# Mutations in a nanobody modelled against a Pseudomonas DUF1652 protein

The target is a DUF1652 domain-containing protein from Pseudomonas.

Target sequence: MQTYLQAKRILEDSFAPYGCRCTLEADGSMTVQLLAPNSTDVELTVPKIPRQDWNSLRAVARLALELRQTLDLAILQKDRPASAMHQKAS

Starting nanobody sequence: QVQLQESGGGLVQPGGSLRLSCAASGFTFSKNNMNWVRQAPEKGLEWVSAIGDNGRRTYYKDSVKGRFTVSRDNAKNTLYLQMNSLKPEDAAQYYCAKASRDDDGTYLYRGQGTQVTVSS

Modelled complex:
Amino acid sequence: MQTYLQAKRILEDSFAPYGCRCTLEADGSMTVQLLAPNSTDVELTVPKIPRQDWNSLRAVARLALELRQTLDLAILQKDRPASAMHQKAS
Amino acid sequence: QVQLQESGGGLVQPGGSLRLSCAASGFTFSKNNMNWVRQAPEKGLEWVSAIGDNGRRTYYKDSVKGRFTVSRDNAKNTLYLQMNSLKPEDAAQYYCAKASRDDDGTYLYRGQGTQVTVSS
């Protein structure tokens, strides 16, 4: 069983160069905020992540991957073209 | 080969609602996060919403939170976007999208799109 502090450490190390701030809520859920590099600007806030989504190393790894993928797409809306992102037609 | 087909767009008045659908094939839908992105004329591609592979986590651009709801039906390989309280600013071509990562970054597979027009 992964503890909150172990999950927090893994997540905070998973998003370089973006900052990651994890908060444990009173109801036992976790809120994750992903921050722009060297900035206090919040790029993505994910509230109320239930314990089952971070209570094992496998769960934390899946969460981190999902968050990173979503963050990459969310950045596109910040008035920048996707120079590191490309489209492929099916 | 990844195939995504969007539908459900149309013309609505401000304050109106539309529900977009996206039929997916050519990949294991239930193992992939899915996204809605949009593009207005003379603008770049804009991310709107995402949903995790099992549907439990949803993500929204701040300007659509509380008005749009993303959902999925993994048994039908279908992604949905319920759009309520539509504003002229929401008018765009909407695309269903699957993201992938490689060494060069994240790239996007998307369909042909469906047009949403908001006018009074």

All structures and binding effects here are computed predictions that await experimental testing.

## p.Asp53Thr

Threonine replaces the binder's CDR2 residue Asp53 (each chain is numbered sequentially), which forms a salt bridge with target Arg62 but lies near the like-charged Glu66. The change seems to hurt predicted binding, so the starting design remains the running best. The variant has no reliable pose, but the salt bridge probably outweighs the nearby repulsion.

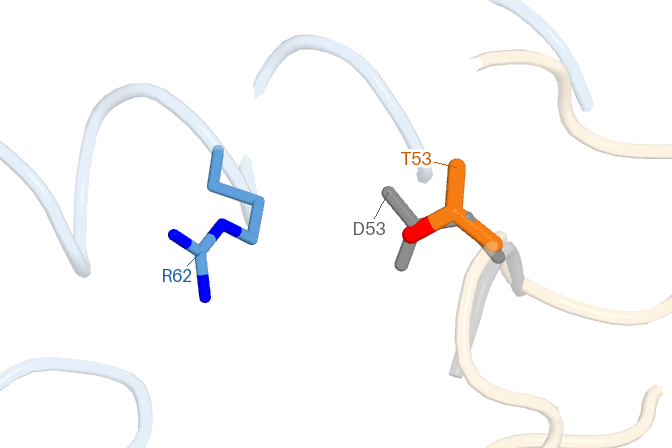
The p.Asp53Thr site beside target Arg62, with the old side chain gray, the new one orange and the target blue. The close-ups each come from a single predicted structure, whose polar contacts are dashed; the text counts only contacts that most of the models share.

## p.Arg101Tyr

In CDR3, Arg101 pairs with target Asp72 while sitting close to the positive Arg68. Predicted binding improves after p.Arg101Tyr, and this variant becomes the running best. Tyr101 only grazes target Gln69, and binder Asn33 loses contact with target Glu66, so the gain may come from relieving charge repulsion.

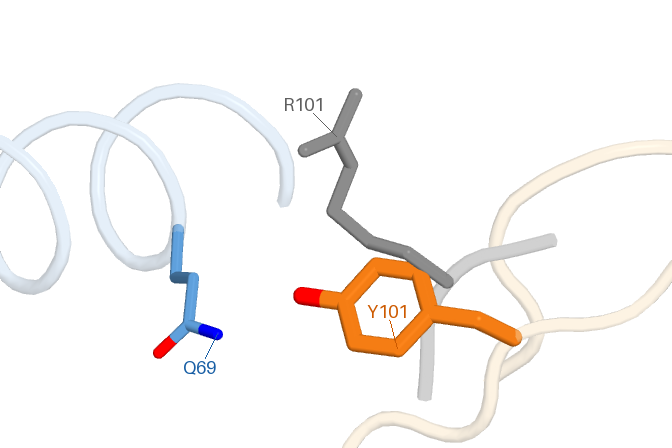
The p.Arg101Tyr site with target Gln69, the old binder superimposed on the new pose.

## p.Ala50Pro

Ala50 in CDR2 makes only glancing contact with target Thr70. With proline here, the variant is predicted to be a severely compromised binder and is discarded. Its placement is uncertain; proline may distort the strand by restricting the backbone and removing an amide hydrogen.

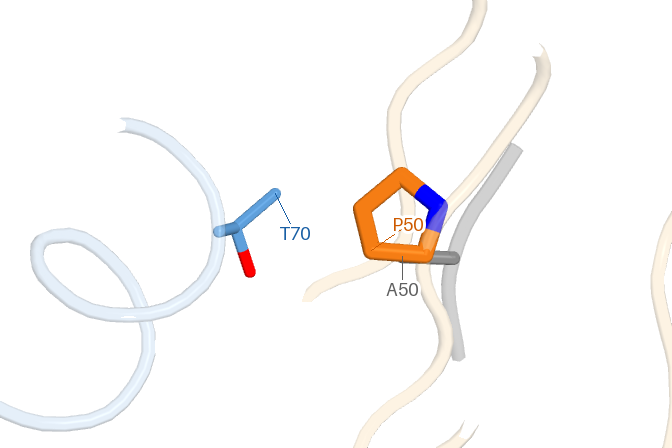
The p.Ala50Pro site with target Thr70, the variant superimposed on the earlier pose.

## p.Arg57Tyr

Tyrosine replaces CDR2 Arg57, which forms salt bridges with target Asp53 and Glu66 and rests against Leu63. The computed verdict is a large loss, and arginine stays. No dependable pose emerges, plausibly because a neutral ring cannot balance the two acidic groups.

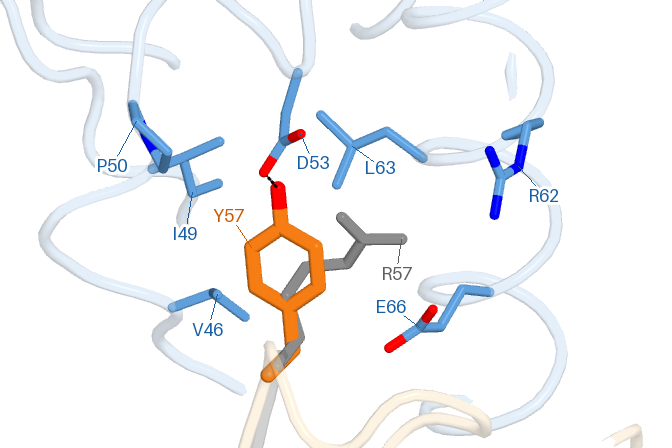
The p.Arg57Tyr site among target residues including Asp53, Leu63 and Glu66.

## p.Tyr59Val

Tyr59 in CDR2 lies against target Val46, Glu66, Leu67 and Thr70 and hydrogen-bonds to Glu66. The change to valine seems to hurt predicted binding badly and is rejected. The complex cannot be modelled with confidence. Valine is hydrophobic, but it lacks the hydroxyl and is probably too short to cover this surface.

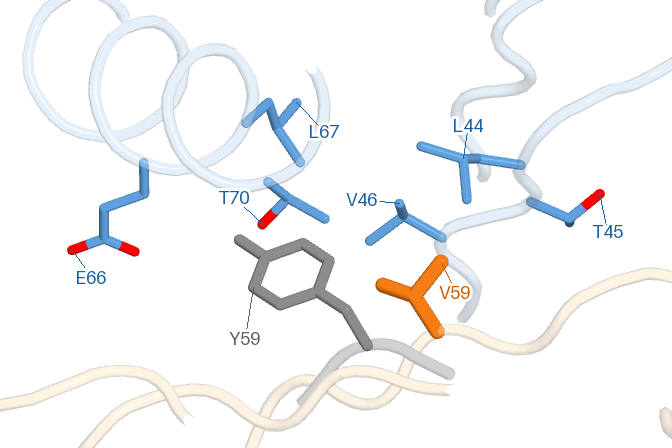
The p.Tyr59Val site with target Leu44, Thr45, Val46, Glu66, Leu67 and Thr70.

## p.Arg56His

Arg56 in CDR2 touches target Gln52 and forms a salt bridge with target Asp53. Predicted binding remains comparable after p.Arg56His, and the running best is unchanged. His56 has no persistent target contact. The bridge appears dispensable, perhaps because binder Arg57 can engage the same aspartate.

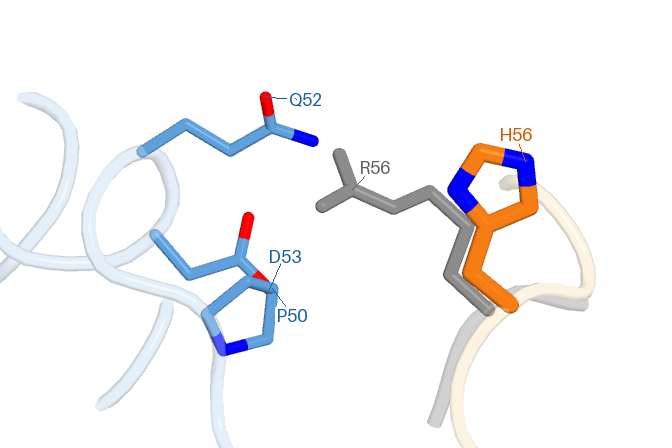
The p.Arg56His site with target Pro50, Gln52 and Asp53.

## p.Lys31Asp

This mutation reverses the charge of CDR1 Lys31, which has no stable contact with the target. The variant behaves as an improved binder in the prediction and becomes the running best.

Asp31 also lacks a steady partner, but the pose shifts. Binder Asn33 regains target Glu66, binder Lys61 hydrogen-bonds to target Gln77, and binder Tyr101 meets target Leu65. Binder Trp47 and Arg57 leave target Thr70 and Leu63, respectively. No direct contact explains the gain, although a negative charge may better suit the neighbourhood of target Arg62.

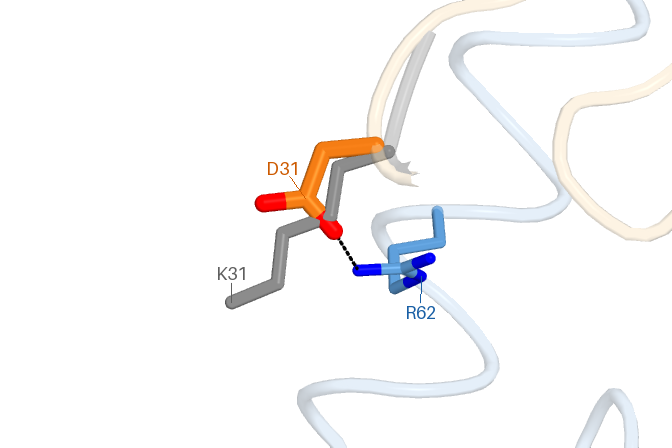
The p.Lys31Asp site with target Arg62, the old binder superimposed on the new pose.

## p.Tyr107Pro

Proline replaces CDR3 Tyr107, which leans on His86 and Lys88 in a target strand. The computed verdict is a loss, so tyrosine is retained. Pro107 makes no lasting contact, the pose moves, and hydrogen bonds to target Gln77 and Ser90 disappear. Proline's constrained backbone probably fits poorly alongside the strand.

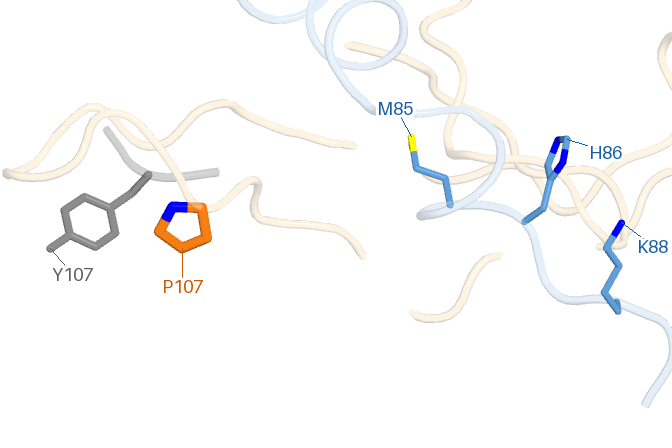
The p.Tyr107Pro site with target Met85, His86 and Lys88.

## p.Tyr101His

In the running best, CDR3 Tyr101 now lies against target Leu65, Arg68 and Gln69 and hydrogen-bonds to Asp72. The change to histidine seems to hurt predicted binding greatly and is dropped. His101 keeps only the Gln69 contact, suggesting that the smaller ring cannot span this stretch of helix. Tyrosine thus appears to offer more than the removal of a charge.

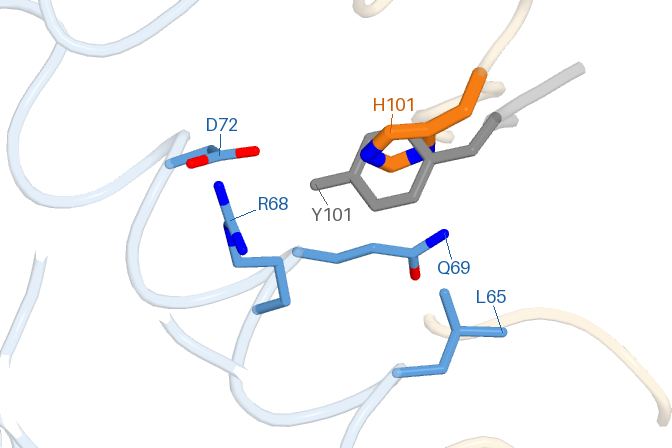
The p.Tyr101His site with target Leu65, Arg68, Gln69 and Asp72.

## p.Ala99Leu

Ala99 in CDR3 touches target Gln69. Predicted binding improves after p.Ala99Leu, which joins the running best. Leu99 contacts target Gln69, Leu73 and Met85, and its backbone hydrogen-bonds to Gln69. Among other additions, the backbone of binder Ser30 bonds to target Arg62. Leucine probably fills hydrophobic space that alanine leaves empty.

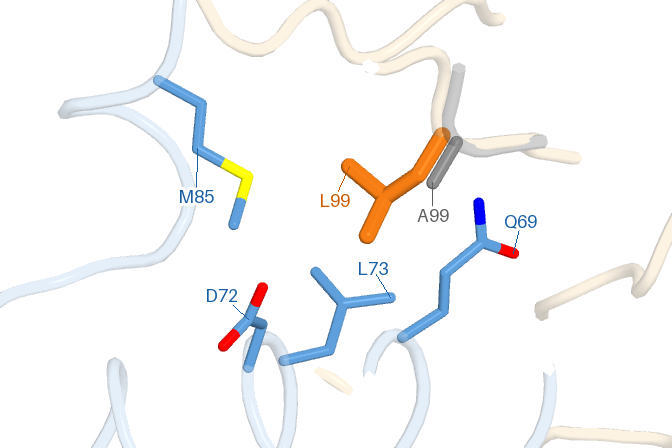
The p.Ala99Leu site with target Gln69, Asp72, Leu73 and Met85.

## p.Tyr107Thr

Threonine replaces CDR3 Tyr107, the neighbour of target His86 and Lys88. The variant is predicted to bind about as well as the running best, which keeps its tyrosine. Thr107 preserves both contacts. Alongside the proline result, this suggests that compatibility with an extended backbone matters more here than an aromatic ring.

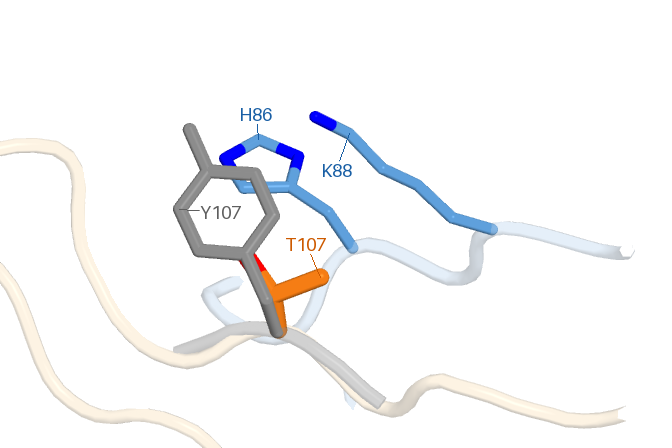
The p.Tyr107Thr site with target His86 and Lys88.

## p.Asn35Tyr

Tyrosine replaces CDR1 Asn35, which rests against target Leu73. The computed verdict is a loss, and asparagine stays.

Tyr35 touches target Gln69, Thr70 and Leu73 and hydrogen-bonds to Gln69. However, target Arg62 loses its bond to binder Ser30 and a salt bridge to binder Asp31 that the running best has by now acquired. Binder Tyr101 also leaves target Arg68. The bulky ring may gain local contacts at the expense of the wider fit.

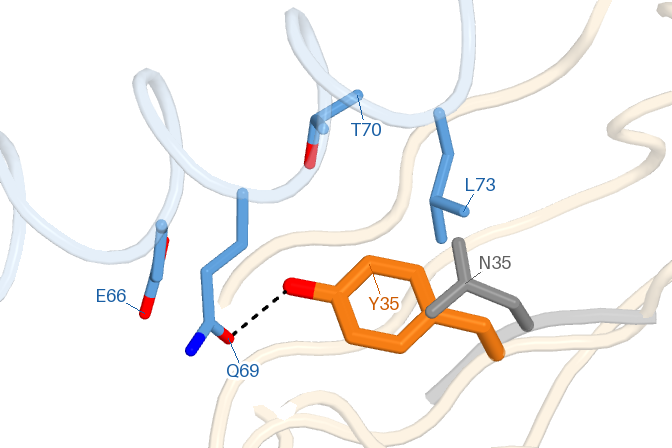
The p.Asn35Tyr site with target Glu66, Gln69, Thr70 and Leu73.

## p.Leu108Arg

Leu108 in CDR3 pairs with target His86 and Lys88 through backbone hydrogen bonds. The change to arginine seems to hurt predicted binding severely and is rejected. The pose shifts, and Arg108 instead touches target Leu76 and bonds to its backbone. A long, charged side chain is probably hard to accommodate while this position stays paired with the strand.

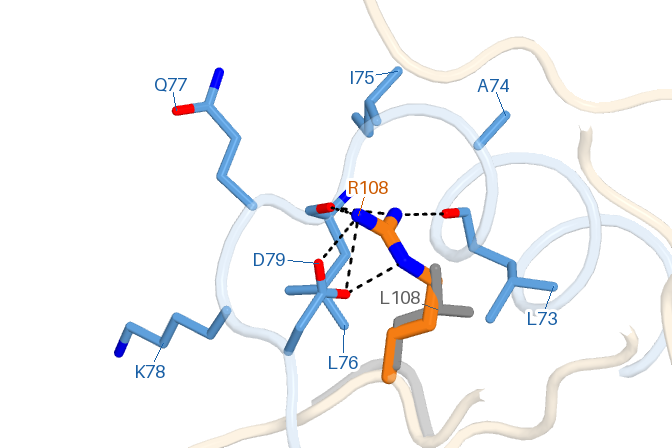
The p.Leu108Arg site with target Leu73 through Asp79, the old binder superimposed on the new pose.

## p.Tyr109Asp

Tyr109 in CDR3 lies against target Lys88. Predicted binding deteriorates sharply after p.Tyr109Asp, so tyrosine remains. Despite its complementary charge, Asp109 scarcely reaches the lysine, and the binder loses contacts with target Arg62 and Leu65. A broad ring along the lysine's hydrocarbon chain appears more useful than a short acidic group.

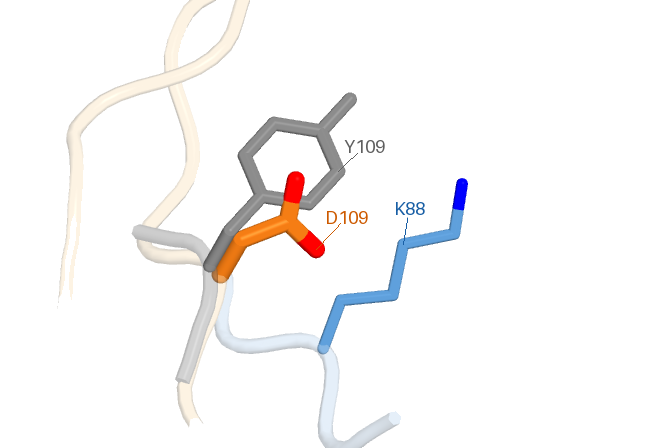
The p.Tyr109Asp site with target Lys88.

## p.Leu108Phe

Phenylalanine replaces CDR3 Leu108, the backbone partner of target His86 and Lys88. The variant behaves as a compromised binder in the prediction and is set aside. Phe108 preserves the pairing and touches target Leu73, Met85 and Gln87. Yet binder Arg110 loses its hydrogen bond to target Gln87, and binder Ser30 and Asp31 release target Arg62. The larger ring may nudge the rest of the interface out of alignment.

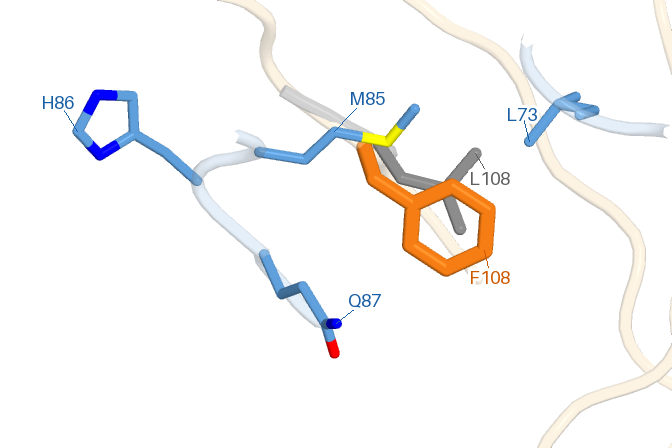
The p.Leu108Phe site with target Leu73, Met85, His86 and Gln87.

## p.Arg57Lys

Lysine replaces CDR2 Arg57, which now contacts target Val46 and Ile49 as well as bridging target Asp53 and Glu66. The computed verdict is a loss, and arginine is kept. Lys57 touches target Leu63 and Glu66 but forms neither salt bridge. Charge alone seems insufficient, probably because engaging both acids takes arginine's reach and broad guanidinium group.

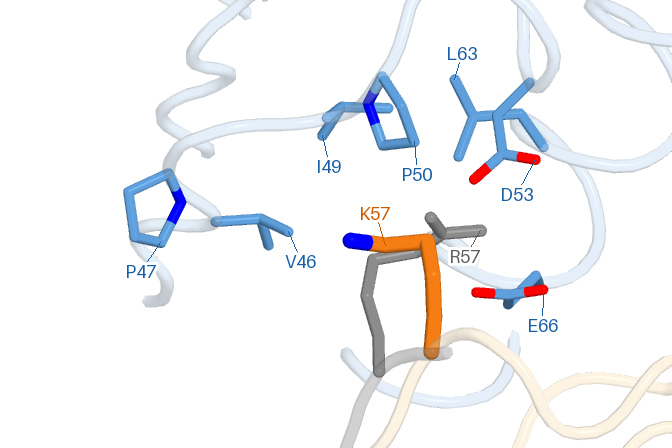
The p.Arg57Lys site among target residues including Val46, Ile49, Asp53, Leu63 and Glu66.

## p.Lys31Asp+p.Ala99Leu+p.Arg101Tyr

The best design overall carries these three mutations. It has a confidently modelled interface and is predicted to bind far better than the start.

Final nanobody sequence: QVQLQESGGGLVQPGGSLRLSCAASGFTFSDNNMNWVRQAPEKGLEWVSAIGDNGRRTYYKDSVKGRFTVSRDNAKNTLYLQMNSLKPEDAAQYYCAKLSYDDDGTYLYRGQGTQVTVSS

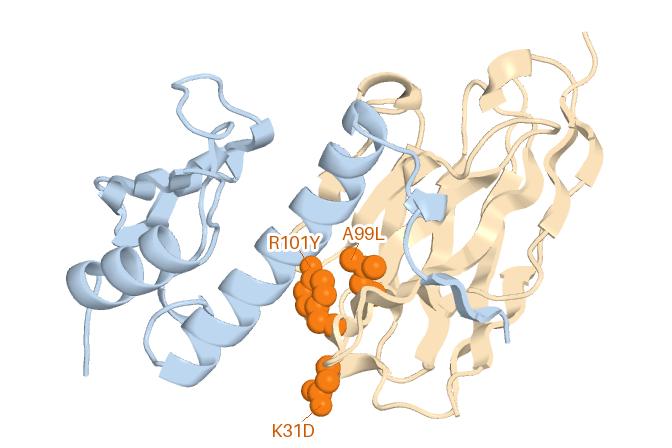
The whole final complex, with the target pale blue, the binder pale orange and the side chains of p.Lys31Asp+p.Ala99Leu+p.Arg101Tyr as orange spheres.

Along the target's helical face, the predictions favor aspartates at binder positions 31 and 53 opposite target Arg62, and arginine at 57 between target Asp53 and Glu66. They favor tyrosines at binder positions 59 and 101, combining broad packing with hydrogen bonds to target Glu66 and Asp72, respectively, and leucine at 99 against target Leu73 and Met85.

Along target His86 to Ser90, they favor backbone pairing through binder Thr106, Leu108 and Arg110, with binder Tyr109 covering target Lys88. Binder position 107 tolerates threonine, as position 56 in CDR2 tolerates histidine.

In the binder, the predictions argue against proline at 50 or 107, smaller side chains at 59, 101 or 109, aromatic bulk at 35 or 108, and arginine at 108. Added local contacts appear to help only when the rest of the interface stays in place.